Side-chain choices for a minibinder against a Magasanikbacteria four helix bundle

The chemical problem at this site was how to cover a nonpolar strip of helix surface while accommodating the charged side chains around it, most of them lysines and arginines. The target was a four helix bundle protein from Candidatus Magasanikbacteria, and the binder was a 70-residue miniprotein. All structures here were predicted, and every effect on binding was computed from those models rather than measured.

Target sequence: MEFGYEKLDIAKLSRKLIKEIYKITEEFPKTELYGLTNQIRKASVSVFLNIAEGSSRETKKDFNKFVRISVGSLVEVDCALKIAIDLNFVRNNLYENLEPTIKELYFKLIGLSKYLKNS

Starting binder: SDEEVDQDFKAVRLADKVIERYAPDINEETAKEALAEIEVILNKYMDPVVASAFYDAFESKLAEMVAANQ

Folding the sequences together gives this model.
């Protein structure tokens, strides 16, 4: 019951993140379409997909394996955004607008992982 | 909303079942068939922006499966 609400909150944040990533990467150079744009978009979707895959698993151990993959994908999104800033593909203020969503999603994923390990 | 998220989870589960059905025989032609079925599912349950994002992810996944099967 309690982690069911956590899963829903994670999904809502992931959905928001995906929409924001697709919007911000529209401004990336066209030469990055199959480079950084593709990489960050794929990683943003992976956050949600691994939660969906893991939530159908029979054990909490298996579910937590997918939760850890989601955390890794979220870190990849964050790192790719910082690279994009360093390359001047996006302004830092756009990252600052995304940062609260990334932080909240990270804390909720870590919280879910701890829950799954300790129960 | 909770309902949108529930529909997203449903779409992903249905898409995974399509992938499982095609996986044993996957090649470039059958991957296109699988993706066409997945596109219908995604568009049925997800809003256009989210459906497009998930389409890209499943397309990439199917391409990797085709490459692995060679």
């Amino acid at each position: 019951m309690e982690f069911g609400y956590e899963k829903l909150d994670i999904a809502k944040l992931s959905r928001k993140l995906i929409k924001e990533i697709y919007k911000i990467t529209e401004e990336f150079p066209k030469t990055e379409l199959y480079g950084l744009t593709n990489q960050i978009r794929k990683a943003s979707v992976s956050v949600f997909l691994n939660i969906a895959e893991g939530s159908s698993r029979e054990t909490k151990k298996d579910f937590n394996k997918f939760v850890r993959i989601s955390v890794g994908s979220l870190v990849e999104v964050d790192c790719a955004l910082k690279i994009a800033i360093d390359l001047n593909f996006v302004r830092n203020n756009l990252y600052e607008n995304l940062e609260p969503t990334i932080k909240e999603l990270y804390f909720k994923l870590i919280g879910l992982s701890k829950y799954l390990k300790n129960s | 909303s909770d309902e949108e998220v529930d529909q997203d989870f449903k779409a992903v589960r249905l898409a995974d079942k399509v992938i499982e059905r095609y996986a044993p025989d996957i090649n470039e032609e059958t991957a296109k068939e699988a993706l066409a079925e997945i596109e219908v599912i995604l568009n049925k349950y997800m809003d256009p922006v989210v459906a497009s994002a998930f389409y890209d992810a499943f397309e990439s996944k199917l391409a990797e499966m085709v490459a692995a099967n060679q």

In the starting model, binder helix 1 laid V5, F9 and V12 across a target patch that included L8, A11, F48, L49 and A52. Binder helix 3 set F54 against target I18, V45, F48 and L49. Around the edge, acidic binder residues paired with target K12, R15, K19 and K42. Each mutant below carried one binder mutation, made on the running best and compared with it.

1. D16F was flagged for a predicted loss of affinity. Binder D16, on helix 1, had sat close to the like charge of target E53. Phenylalanine removed that charge, but the mutant could not be placed on the target reliably, so there were no new contacts to explain the loss. The starting design remained the running best.

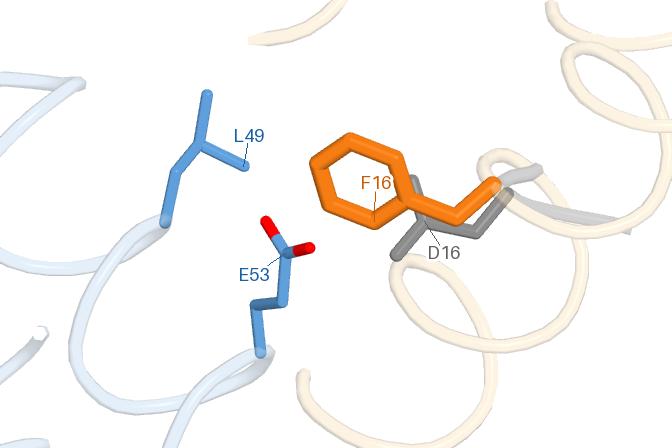
D16F, with the old side chain in gray, the new one in orange, and target L49 and E53 in blue. Each close-up shows one of several predicted models, with close polar atoms joined by dashes; the text goes by what most predictions agree on, which may be fewer bonds.

2. With S52R, the modelled complex seemed far more tightly bound. The serine on binder helix 3 had made no consistent contact, and the arginine came near target R41, a like charge, which hardly accounted for a gain. Later models showed it against target Y22, so its longer reach may have been what helped. S52R was carried forward.

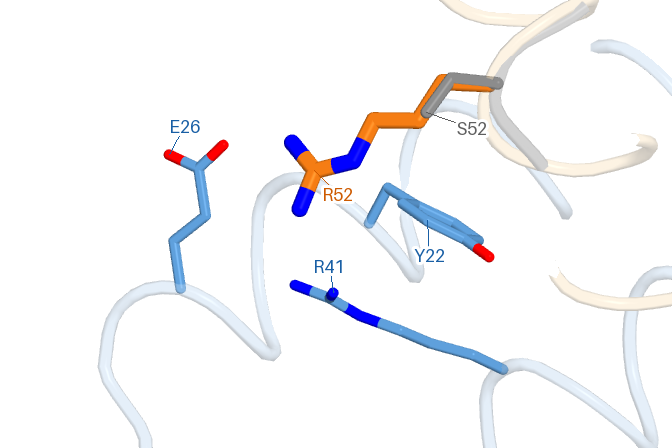
S52R shown with target Y22, E26 and R41.

3. After D16K, the binder was predicted to hold the target more tightly than the running best did. Where aspartate had faced the negative charge of target E53, lysine formed a salt bridge with it. Turning repulsion into attraction probably outweighed the loss of contact between binder V12 and target A52. D16K joined S52R in the running best.

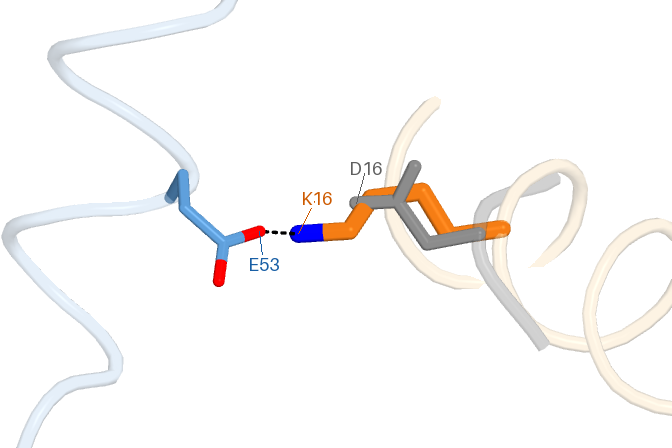
D16K beside target E53.

4. D2E came back as a predicted drop in affinity and was not kept. Binder D2, at the start of helix 1, had formed a salt bridge with target K12, whereas the glutamate lay against target L8 instead. The charge was unchanged, which suggested that one extra methylene put the carboxylate in a poorer position to meet the lysine.

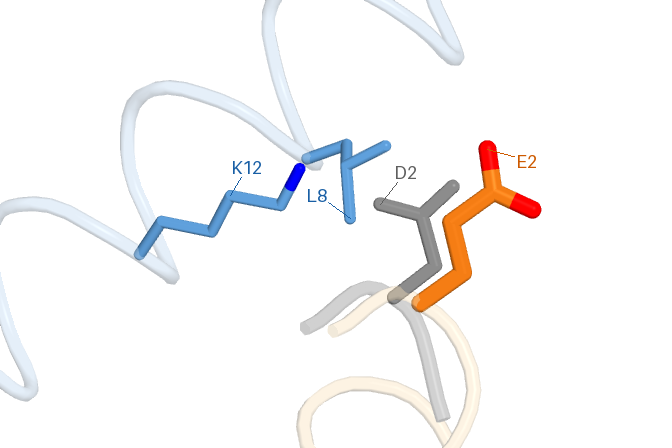
D2E with target L8 and K12.

5. With D56Y, the complex looked far more loosely bound in the prediction. Binder D56, on helix 3, had hydrogen bonded to target Y22, and the new tyrosine only grazed that residue. Binder R52 also lost its packing against Y22, and binder E64 its salt bridge to target K42. The larger side chain apparently offered little in return, and D56 stayed.

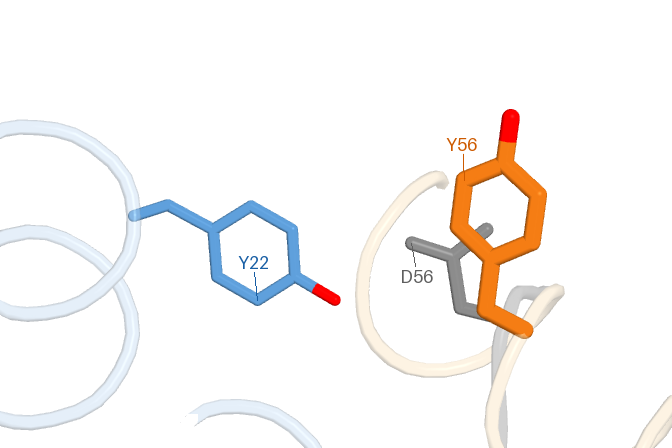
D56Y next to target Y22.

6. After F54W, the computed grip on the target was far weaker than that of the running best. Tryptophan kept the phenylalanine's contacts with target V45, F48 and L49 but lost I18, while binder V12 came away from F48 and L49. The indole was probably too bulky for this central patch and disturbed the packing of helix 1 beside it.

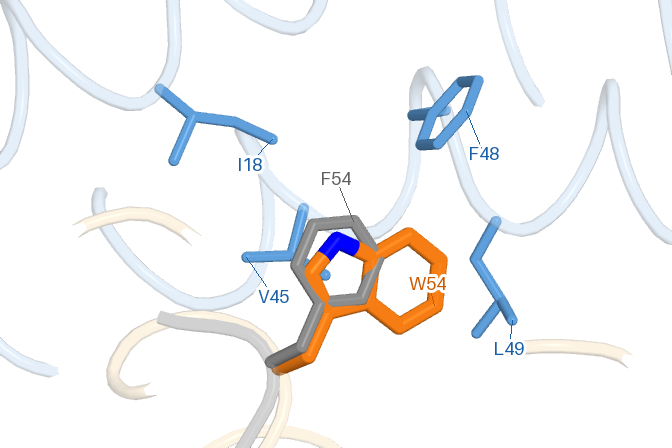
F54W among target I18, V45, F48 and L49.

7. D2M drew a flag for a large predicted affinity loss. The salt bridge to target K12 disappeared, and methionine merely brushed target L8. Binder V5 also lost contact with K12, although binder V12 regained target A52. As with glutamate, giving up the charge pair at this end of helix 1 seemed to be the costly part.

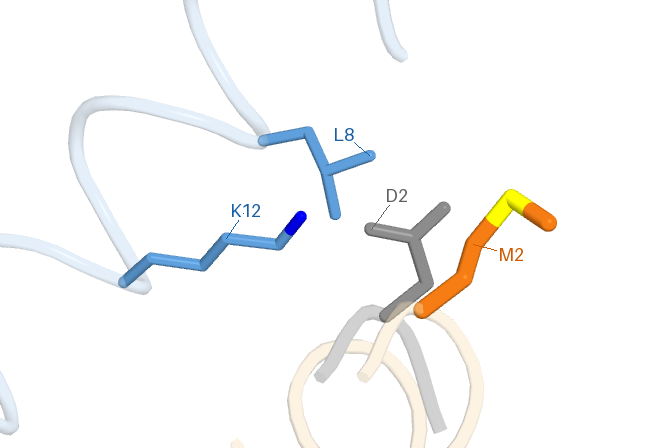
D2M near target L8 and K12.

8. With D56F, the modelled complex appeared much looser. The hydrogen bond to target Y22 gave way to a glancing touch from the ring, this time with no losses elsewhere. Both aromatic replacements had removed that bond, making it a likelier common cause than the secondary changes seen with tyrosine.

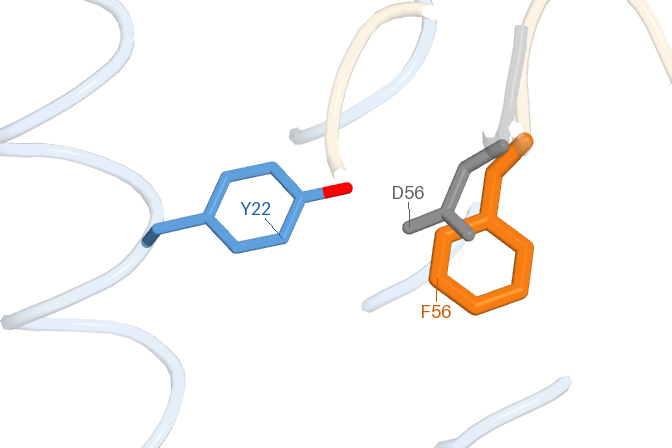
D56F alongside target Y22.

9. After A57I, the binder was expected to hold on far more loosely than the running best. The alanine on helix 3 had touched only target V45, while isoleucine reached K42 and L49 as well. However, binder E64 lost its salt bridge to K42, and binder V12 left target F48. The rigid, beta-branched side chain may have gained its contacts by displacing others.

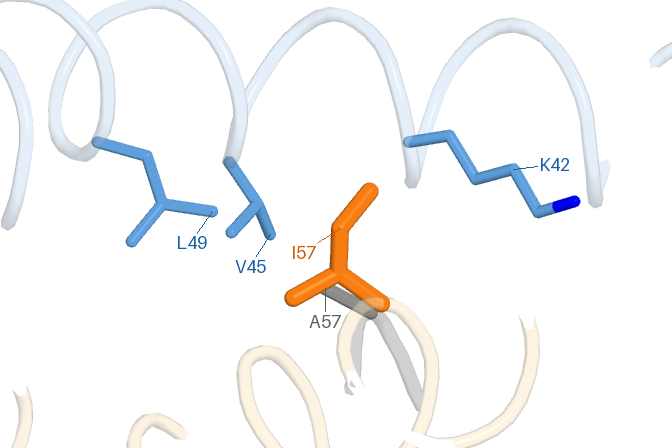
A57I with target K42, V45 and L49.

10. V50Q registered as making little difference to predicted affinity. In the running best, binder V50 on helix 3 rested against target K19, and glutamine extended that contact to target R15. The position evidently had room for a longer side chain, though the cost of partly burying an amide may have offset the added packing. The mutation was not kept.

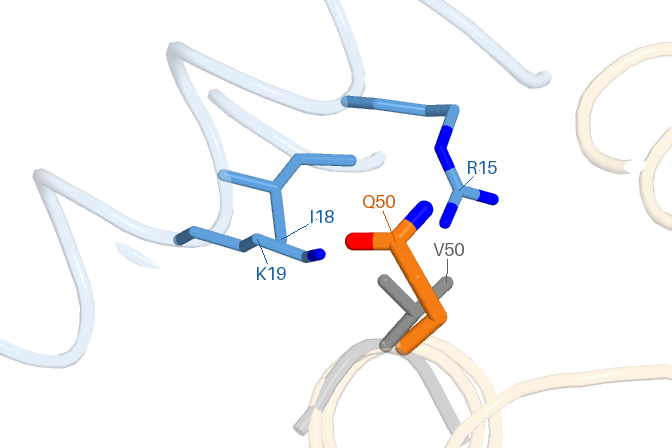
V50Q facing target R15, I18 and K19.

11. With D2L, predicted binding was far looser. Leucine settled against target L8 but could not replace the salt bridge to target K12, and binder D47 lost its pairing with target R15. New packing of binder V12 on target A52 and binder K16 on target E53 did not compensate. Nonpolar contact with L8 seemed a poor substitute for the aspartate's charge pair.

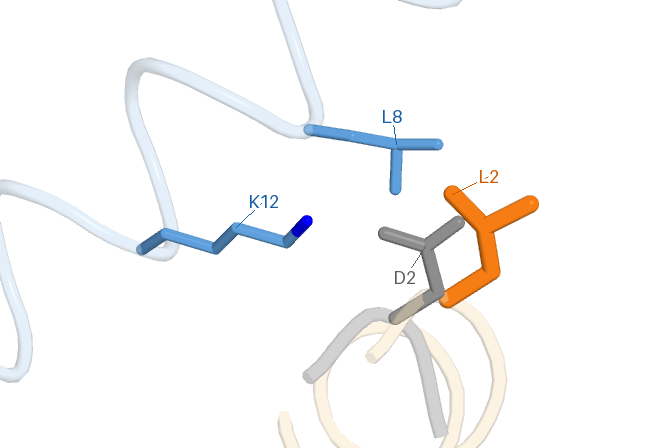
D2L shown with target L8 and K12.

12. After A53F, the binder's predicted hold was much weaker than that of the running best. Binder A53, on helix 3, had lain against target Y22. The mutant gave no trustworthy bound arrangement, so its contacts could not be read. A reasonable guess was that a phenyl ring did not fit where a methyl group had.

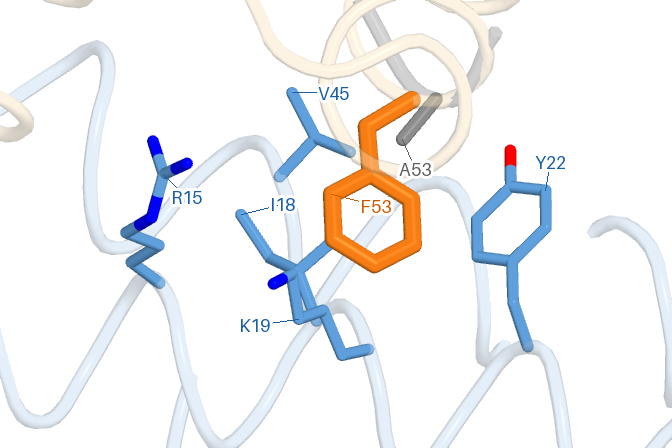
A53F laid onto the earlier design's pose, with target R15, I18, K19, Y22 and V45.

13. R52K was flagged as roughly neutral for computed affinity. Lysine kept the arginine's packing against target Y22 and no longer sat close to target R41. That suggested that a long, basic side chain able to reach the tyrosine mattered more than the guanidinium group itself. The running best kept R52.

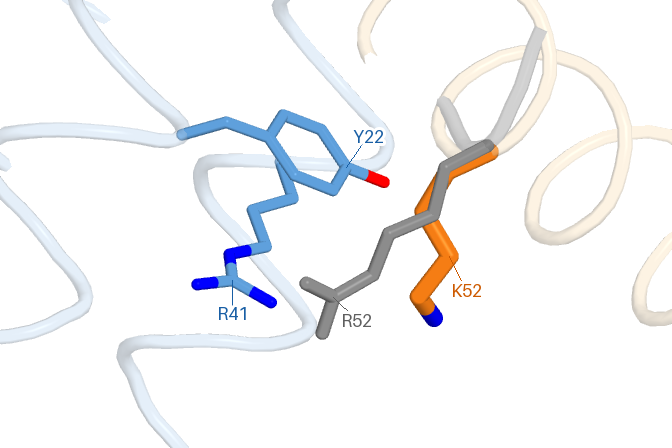
R52K beside target Y22 and R41.

14. With A53H, the modelled complex seemed far more loosely bound. Histidine added target I18 to the alanine's contact with Y22, but its neighbors paid for it: binder V49 lost target K19, and binder R52 moved away from target Y22 and R41. Together with A53F, this pointed to a tight spot where a ring kept helix 3 from seating properly.

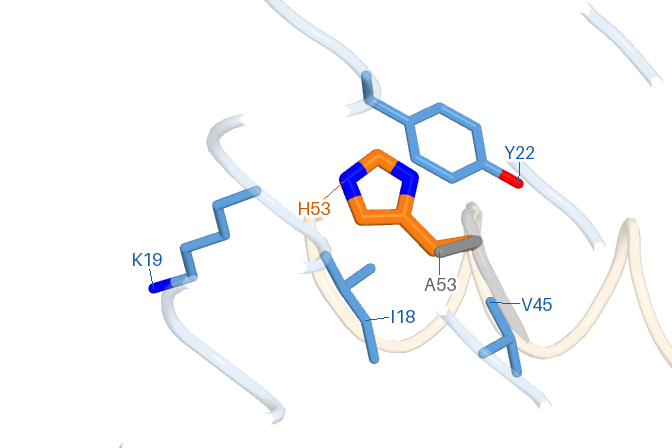
A53H among target I18, K19, Y22 and V45.

15. After V50M, the binder was predicted to grip the target more tightly than the running best did. Valine had touched only target K19, whereas methionine lay against R15, I18 and K19. Glutamine had reached the two basic residues without benefit, so the gain plausibly came from a flexible, nonpolar chain that also reached I18. V50M was carried forward with D16K/S52R.

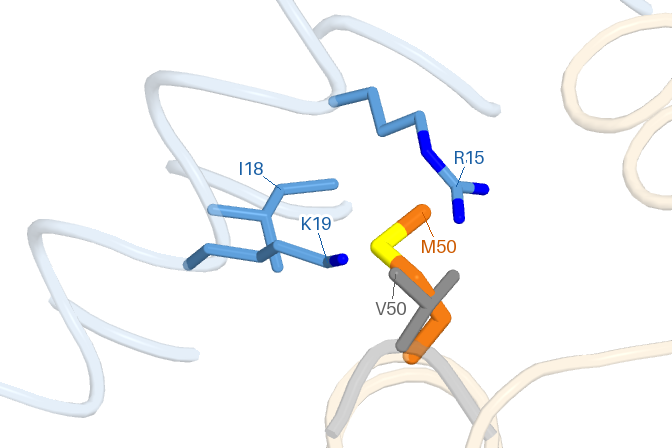
V50M with target R15, I18 and K19.

16. F54Y showed up as a large predicted loss of affinity. Tyrosine touched the same target residues as phenylalanine, I18, V45, F48 and L49, so the contacts alone did not explain it. The likely cost was burying a hydroxyl among nonpolar side chains, where it would give up water without finding a hydrogen-bond partner.

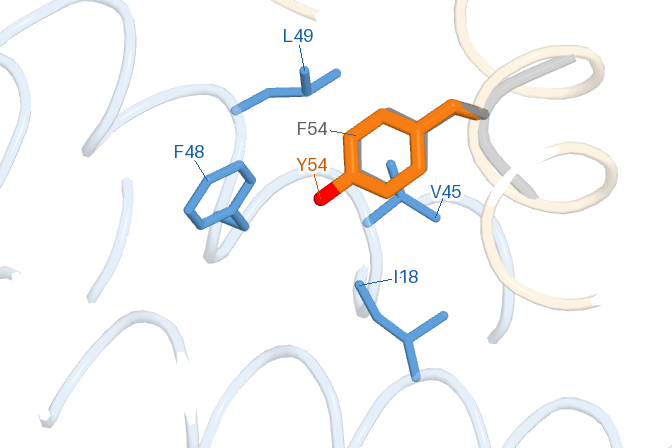
F54Y against target I18, V45, F48 and L49.

17. With V49E, the complex seemed about as tightly bound in the model. Glutamate kept the valine's packing between binder helix 3 and target K19, and added a salt bridge to that lysine. Exposed charge pairs often yield little because water competes for both partners, and K19 already had a partner in binder D47. V49 was retained.

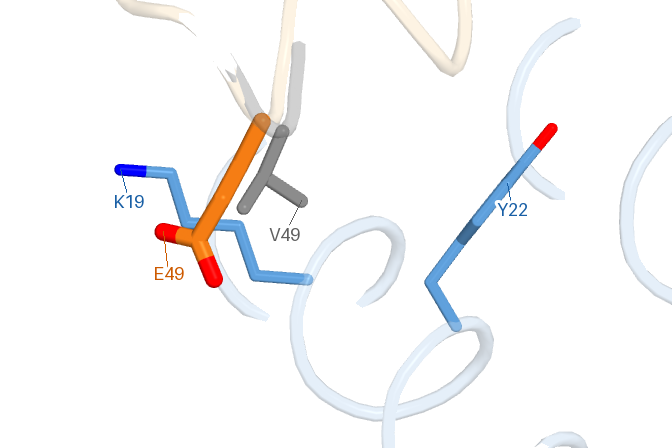
V49E near target K19 and Y22.

18. After A57L, the binder was expected to hold on about as tightly as the running best, and the mutation was not kept. Leucine added target K42 and L49 to the alanine's contact with V45. Binder K16 gained packing on target E53, while binder F54 lost target I18. Isoleucine had touched the same residues and fared far worse, so shape seemed to matter more than size: leucine branches farther from the backbone, and it spared the salt bridge from binder E64 to K42.

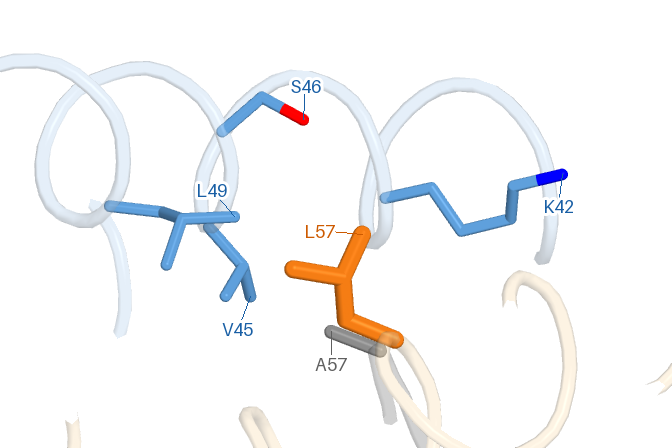
A57L with target K42, V45, S46 and L49.

The best design overall was D16K/V50M/S52R, which had a confidently modelled interface and was predicted to bind far better than the start. In its model, binder R52 lay against target Y22 and formed a salt bridge with target E26, which may have offset its closeness to target R41.

Final binder: SDEEVDQDFKAVRLAKKVIERYAPDINEETAKEALAEIEVILNKYMDPVMARAFYDAFESKLAEMVAANQ

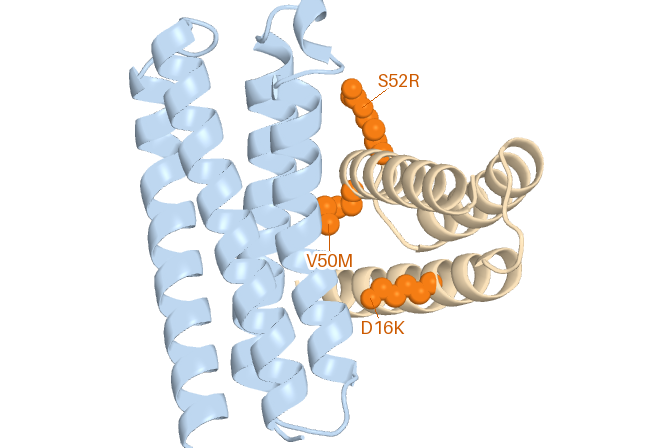
The whole final complex, with the target in pale blue, the binder in pale orange, and side chains that differ from the start as orange spheres.

For this target, the predictions favored a closely fitted nonpolar center, with binder V5, F9 and V12 on helix 1 and F54 on helix 3. Of those, only position 54 was varied, and it preferred phenylalanine to a larger or more polar ring. Nearby, binder position 50 did best with methionine reaching target I18, and position 53 with a small alanine against target Y22. Position 57 accepted alanine or leucine.

Around the rim, the predictions favored charges matched to their local partners: aspartate at binder position 2 for target K12, lysine at 16 for target E53, aspartate at 56 for the hydrogen bond to target Y22, and arginine or lysine at 52 lying against that same tyrosine. Binder E4, D8, D47 and E64 supplied further salt bridges but were not varied, and an extra one from position 49 brought no predicted gain. The changes to avoid were rings at binder positions 16, 53 and 56, tryptophan or tyrosine at 54, isoleucine at 57, and replacements at 2 that gave up the salt bridge, even one as conservative as glutamate.